# A minibinder for a phage replisome organizer domain

## The starting design

The target was the N-terminal domain-containing phage replisome organizer protein from Erysipelotrichales, and the starting design was a 64-residue helical minibinder. All structures and binding effects described here came from a prediction model, not from laboratory tests.

Target sequence: MAETKRYYWIKLKEDFFQDDAISWIEEQKDGKECCLFYLKLCLKSLRNQGVLVRYIGDSLIPYDEKKLAEITSTRLHIVKKSIKLLSEAGLITVMDTREIQIKEFKNLVDRKLLLKR

Starting binder: EDVDVSGFTDVELLNYILDVIQSYLYGLISEKEAKRRFYKGIKYHPEMKDDLLSLMKMDFGPNF

Modelled complex:
Amino acid sequence: MAETKRYYWIKLKEDFFQDDAISWIEEQKDGKECCLFYLKLCLKSLRNQGVLVRYIGDSLIPYDEKKLAEITSTRLHIVKKSIKLLSEAGLITVMDTREIQIKEFKNLVDRKLLLKR
Amino acid sequence: EDVDVSGFTDVELLNYILDVIQSYLYGLISEKEAKRRFYKGIKYHPEMKDDLLSLMKMDFGPNF
């Protein structure tokens, strides 16, 4: 039996750049880099339904800021600024466990049915 | 069949590139095809090249 899997696919709405939160971030110094970092976080969170964690064995381990800088190819200064701005804008949540969650992740994605080869 | 990208808005181009990245991540296209689609997408939109390269380099490495 072929196994069919459903995957999340990011598709931005036509008015993405007119959203109040996105517009506010782009108005900040380095705002385009911060918005770009947000998209990188969304892409890295796809396999964990909008949560920025990685598997190490059976454990889910949150990415710290230095690791986020590494995996997104983003300067640490921008990562720190982006996390602050994105949280203030309501686009992400930094949990007490230090996990970063993409707010309303399901509104950013479609689920697609993929047929494996 | 090639998509006509010459008239894309910023959001349309961004979604096109995001689709390229996600298609590669899910194993639907090769790295070679991903490169072909990326450079097609930015041909008429050079002002967005550096930002979109940053997205591609995250998964394909610094030499993309």

The binder's first helix lay along the target strand bearing Tyr7 to Ile10 and the loop after it, setting Leu14 and Leu18 against a hydrophobic patch formed by target Leu12, Phe17, Leu39 and Leu43. Its third helix rested on the target helix running through Leu36, Lys40 and Lys44. At each step, a script made three replacements in the current lead, the best design so far.

## The middle of the first helix

Step 1 made Leu18Met, Asp19Gln and Val20Ala. Leu18 had packed against target Leu12 and Leu43, Asp19 had grazed target Trp9, and Val20 had no lasting contact. The set was expected to weaken binding greatly, and was dropped. Met18 added target Ile10 and Gln19 settled on Trp9, but binder Asp10, Ile21 and Leu55 lost contacts. Perhaps the smaller Ala20 supported the binder's own fold less well.

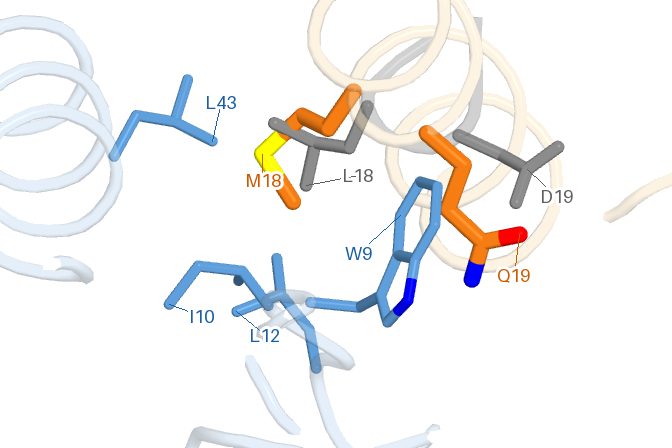
Leu18Met and Asp19Gln near target Trp9, Ile10, Leu12 and Leu43, with old side chains gray, new ones orange and target residues blue. These views use one predicted model apiece and draw its polar contacts as dashes; the text counts only contacts that most of the models share.

Step 2 made Leu14Val, Leu18Ala and Gln22Pro. Both leucines had sat on the hydrophobic patch, while Gln22 had touched target Trp9, Ile10, Leu43 and Leu46 and hydrogen-bonded to the Ile10 backbone. In the prediction, these replacements lowered affinity sharply, and no reliable complex emerged. Shorter side chains probably left the patch underfilled, and proline tends to break helices.

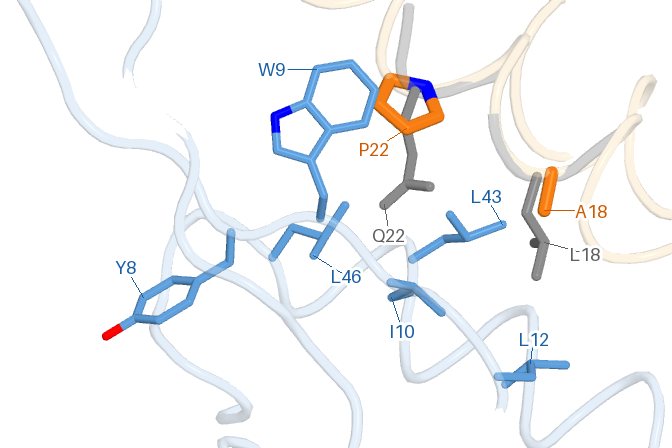
Gln22Pro and Leu18Ala overlaid on the earlier pose, near target Trp9, Ile10, Leu12 and Leu43.

## Contacts on the first and third helices

Step 3 made Asp19Gln, Ile42Val and Asp59Glu. Asp19 had brushed target Trp9, Ile42 had no regular target contact, and Asp59 had formed a salt bridge with target Lys44. The modelled affinity seemed enhanced, and this variant became the current lead. Gln19 packed on Trp9, Glu59 kept the bridge, and Val42 stayed clear. The longer side chains may have reached their partners more easily, though no single replacement could be credited.

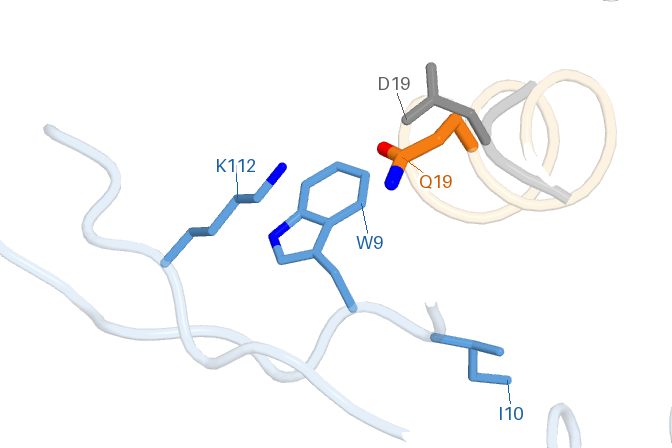
Asp19Gln beside target Trp9, Ile10 and Lys112.

Step 4 made Val11Leu, Leu18Ile and Leu55Val. Val11 had touched target Glu14 and Phe17, Leu18 target Leu12 and Leu43, and Leu55 target Leu36 and Lys40. The variant's predicted affinity decreased steeply, and its placement was uncertain. All three side chains remained hydrophobic, so shape probably mattered: isoleucine and valine branch close to the backbone and fill space differently from leucine.

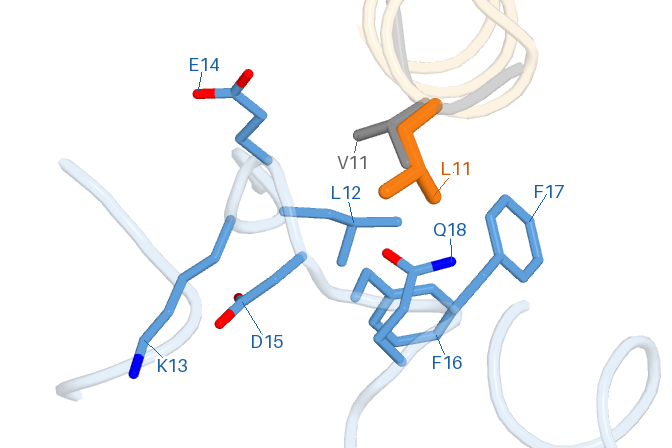
Val11Leu overlaid on the earlier pose, near target Leu12, Glu14 and Phe17.

Step 5 made Ser23Gly, Asp51Glu and Glu59Arg. Ser23 had skimmed target Trp9, Asp51 had rested on target Leu36, and Glu59 had paired with target Lys44. By the model's reckoning, the variant was a much weaker binder than the current lead, with no dependable pose. Arg59 would put a positive charge beside Lys44, and glycine may have loosened the first helix.

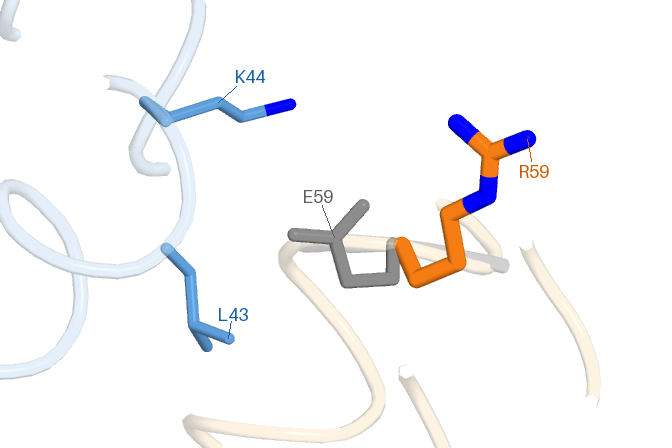
Glu59Arg overlaid on the earlier pose, near target Leu43 and Lys44.

## Along the target's strand

Step 6 made Ser6Arg, Gln19Asn and Tyr26Asp. Ser6 had no settled contact, Gln19 had lain on target Trp9, and Tyr26 had packed on target Tyr7 and Trp9 while hydrogen-bonding to the Tyr8 backbone. These were expected to weaken binding severely. Arg6 stayed clear, Asn19 lost Trp9, and Asp26 only grazed Tyr7. Binder Val11 and Leu25 gained contacts, but Gln22 let go of target Ile10, and Ile21 of target Leu43. The short polar side chains likely could not cover the strand's aromatic rings.

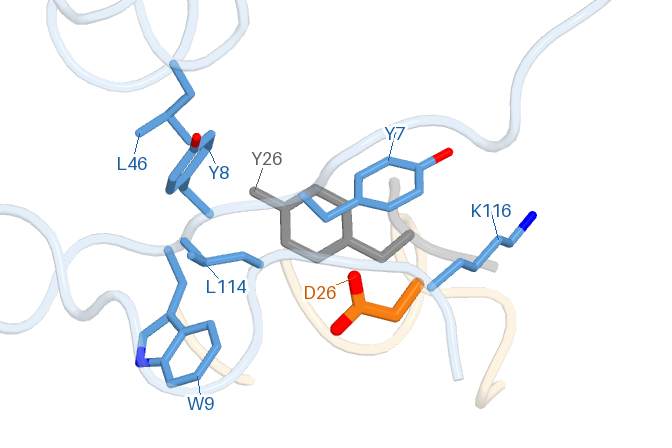
Tyr26Asp near target Tyr7, Tyr8 and Trp9.

Step 7 made Asp10Glu, Gln22Leu and Leu28Tyr. Asp10 had touched target Phe17, Gln22 had spanned the target's strand and helix, and Leu28 had packed on target Trp9 and Leu114. The combination lowered computed affinity drastically and gave no trustworthy pose. Leucine lacks glutamine's polar tip, and tyrosine may have been too bulky at position 28.

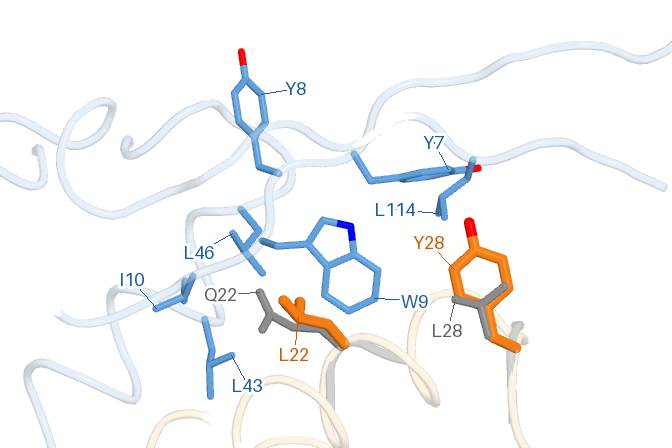
Gln22Leu and Leu28Tyr overlaid on the earlier pose, near target Trp9, Ile10, Leu43 and Leu114.

## The hydrophobic patch and its rim

Step 8 made Asp10Asn, Leu18Gln and Ser23Leu. The old residues had met target Phe17, the target Leu12 and Leu43 pair, and the edge of target Trp9, respectively. Predicted affinity seemed greatly diminished, and the model could not place the binder with confidence. Burying a polar amide at position 18 was a plausible cause.

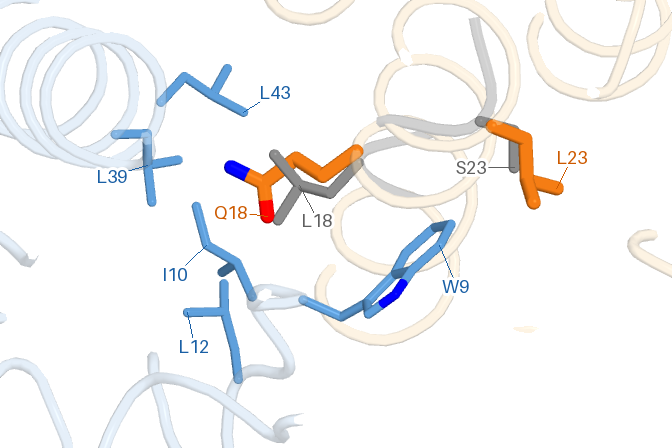
Leu18Gln and Ser23Leu overlaid on the earlier pose, near target Trp9, Leu12 and Leu43.

Step 9 made Glu1Asp, Asp10Lys and Leu18Met. Glu1 had no lasting contact, Asp10 had packed on target Phe17, and Leu18 on target Leu12 and Leu43. The variant's predicted affinity increased, and it became the current lead. Asp1 remained free, Lys10 only brushed Phe17, and Met18 lay against target Ile10 and Leu43. Binder Val11 gained target Leu12, while binder Glu12 came close to the similarly charged target Glu14. Flexible methionine may have suited the patch. With Met18 and Gln19 now both accepted, Val20Ala became the main suspect in step 1.

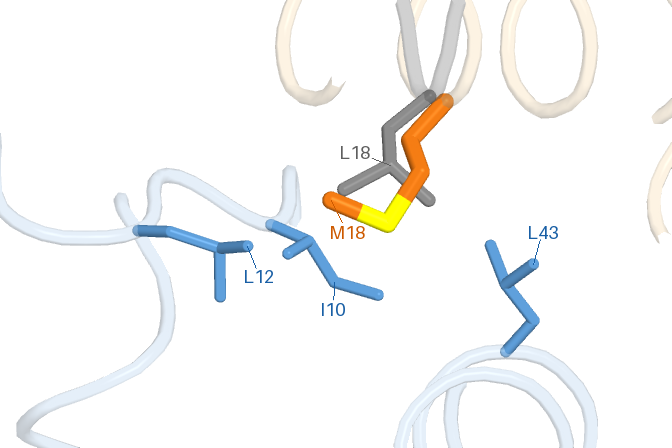
Leu18Met among target Ile10, Leu12 and Leu43.

## The target's loop and neighbouring helices

Step 10 made Asn15Gln, Tyr26Lys and Met58Ala. Asn15 had touched target Lys11 and Leu12 and hydrogen-bonded to the Leu12 backbone. Tyr26 had covered the strand, and Met58 had nestled among target Lys40, Leu43, Lys44 and Thr72. The model judged the variant a far weaker binder than the current lead and found no convincing pose. Three separate anchors had probably been disturbed at once.

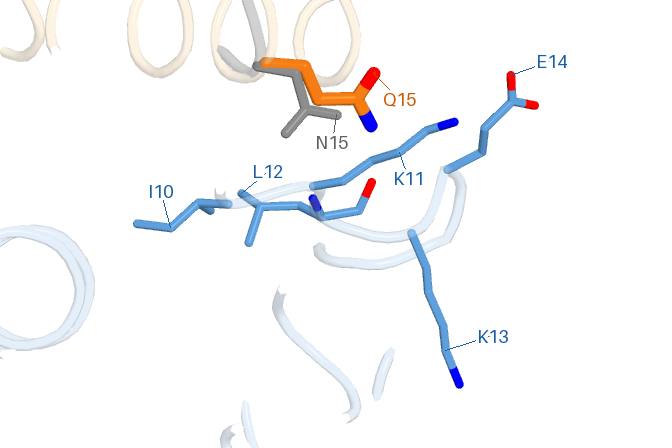
Asn15Gln overlaid on the earlier pose, near target Lys11 and Leu12.

Step 11 made Lys10Arg, Leu14Phe and Leu55Ile. Lys10 had grazed target Phe17, Leu14 had packed on target Leu12, Phe17 and Leu39, and Leu55 on target Leu36 and Lys40. The set was expected to weaken binding, and was not kept. Arg10 packed on Phe17 and formed a salt bridge with target Glu26, and Ile55 kept both contacts. However, Phe14 lost Phe17, binder Ile21 lost target Leu43, and Gln22 lost its hydrogen bond. The larger ring may have nudged the helix out of position.

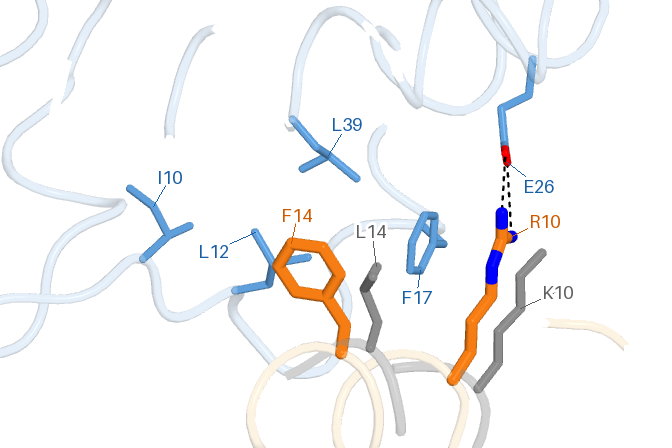
Leu14Phe and Lys10Arg near target Leu12, Phe17, Glu26 and Leu39.

Step 12 made Glu12Asn, Asn15Trp and Gln22Met. Glu12 had sat near target Glu14, while Asn15 and Gln22 had hydrogen-bonded to the target backbone at Leu12 and Ile10. These replacements cut predicted affinity heavily and left the pose in doubt. Any relief of charge repulsion was likely outweighed by losing both amides and crowding the loop with tryptophan.

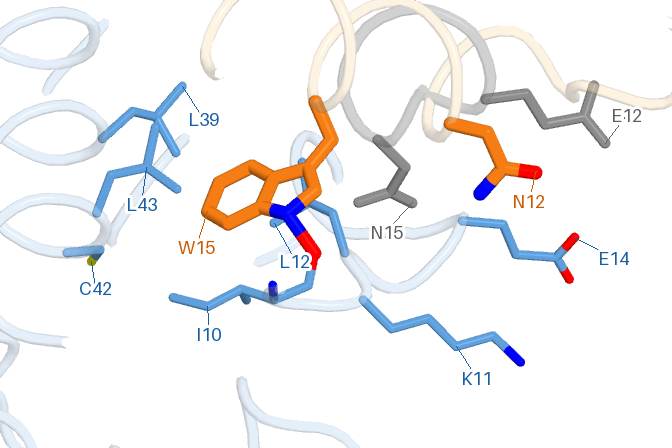
Asn15Trp and Glu12Asn near target Lys11, Leu12 and Glu14.

## Around target Leu43

Step 13 made Ile21Lys, Gln22Trp and Met58Ser. All three old residues had touched target Leu43, with Gln22 also reaching the strand and Met58 reaching target Thr72. Modelled affinity seemed sharply diminished, with no credible placement. A charge, a bulky ring and a small polar group were probably poor partners for this leucine.

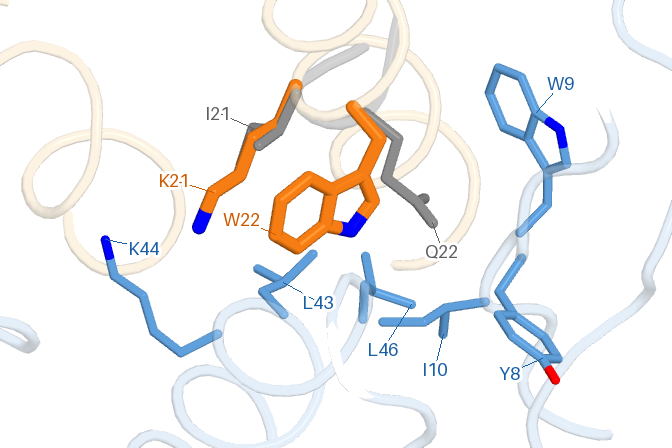
Gln22Trp and Ile21Lys overlaid on the earlier pose, near target Trp9, Ile10, Leu43 and Leu46.

Step 14 made Lys10Asp, Met18Leu and Gln19Asp, restoring three starting residues. Lys10 had skimmed target Phe17, Met18 had touched target Ile10 and Leu43, and Gln19 target Trp9. The variant's predicted affinity was roughly maintained, and the current lead stayed. Asp10 and Leu18 regained their original contacts, and Asp19 formed a salt bridge with target Lys112. Either set apparently served, which cautioned against crediting these positions for the earlier gains.

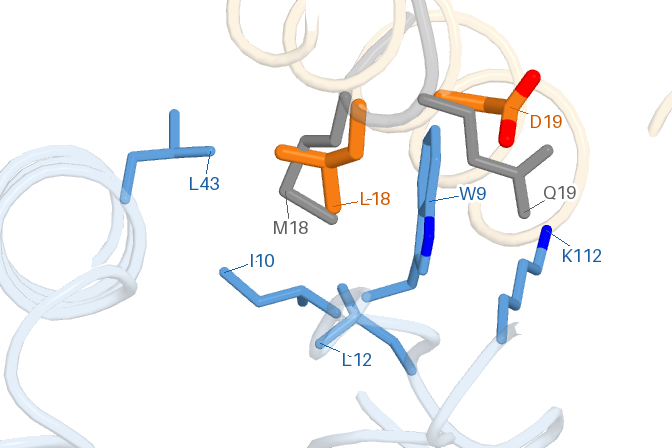
Met18Leu and Gln19Asp near target Trp9, Leu12, Leu43 and Lys112.

## The periphery and both ends of the first helix

Step 15 made Ser6Arg, Leu25Val and Tyr39Lys. Only Leu25 had a regular target contact, a backbone hydrogen bond to target Arg47. By the model's reckoning, the variant was a stronger binder, and it became the current lead. None of the new residues held a steady contact. Binder Ser54 and Lys57 gained backbone hydrogen bonds to target Lys40 and Ser73, while Ile21 left target Leu43 and Gln22 lost its bond to target Ile10. The binder may have shifted slightly, but the contacts did not clearly explain the gain.

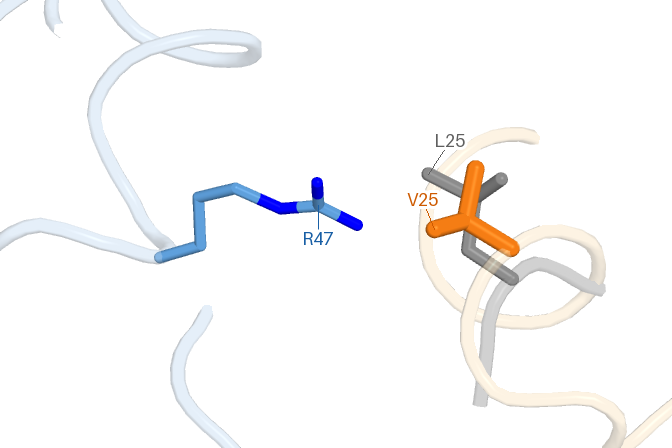
Leu25Val beside target Arg47.

Step 16 made Leu14Glu, Met18Arg and Tyr26Lys. Leu14 had packed on target Phe17 and Leu39, Met18 on target Ile10, Leu12 and Leu43, and Tyr26 along target Tyr7 to Trp9. The set was expected to weaken binding greatly, and no reliable complex formed in the model. Charges on these nonpolar surfaces would likely be costly to bury.

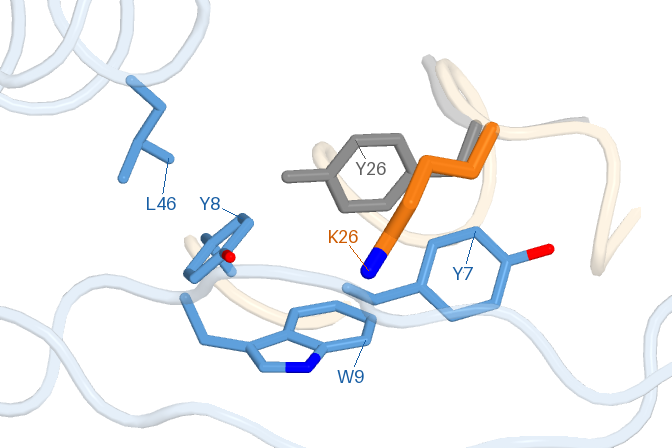
Tyr26Lys overlaid on the earlier pose, near target Tyr7, Tyr8 and Trp9.

## What the target wants

The best design came from step 15 and carried Glu1Asp, Ser6Arg, Asp10Lys, Leu18Met, Asp19Gln, Leu25Val, Tyr39Lys, Ile42Val and Asp59Glu. It was predicted to bind far better than the start, with a confidently modelled interface.

Final binder: DDVDVRGFTKVELLNYIMQVIQSYVYGLISEKEAKRRFKKGVKYHPEMKDDLLSLMKMEFGPNF

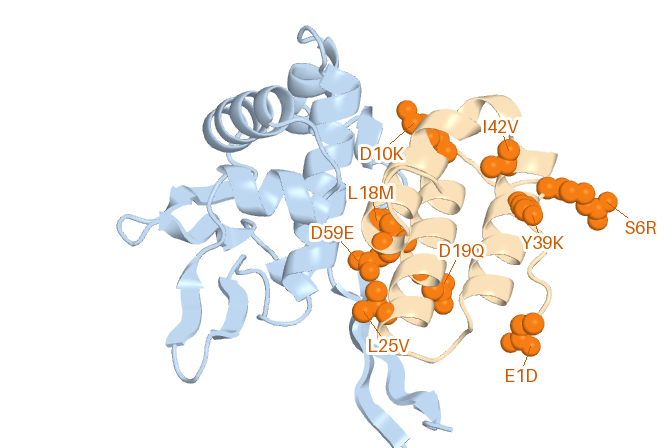
The final complex, with the target pale blue, the binder pale orange and side chains that differ from the start as orange spheres.

Because replacements came in threes, the preferences at individual positions remained inferences. On the target's hydrophobic patch, the predictions favored binder Val11, Leu14, and leucine or methionine at 18. Along the target's loop and strand, they favored Asn15 bonding to the Leu12 backbone, Tyr26 bonding to the Tyr8 backbone and covering the nearby rings, and Leu28 against Trp9. Gln22 was never replaced successfully, although its hydrogen bond proved dispensable, suggesting that its size and fit mattered. On the third helix, the favored residues were Leu55 and Met58 against the target's helical face and an acidic residue at 59 opposite target Lys44.

Binder positions 10 and 19 tolerated different charges, and every improving step included a replacement outside the direct contacts. The predictions disfavored sets that put charged or polar groups on the hydrophobic patch, shrank the anchors, forced large rings into positions 14, 15 or 22, or introduced proline or glycine into the first helix.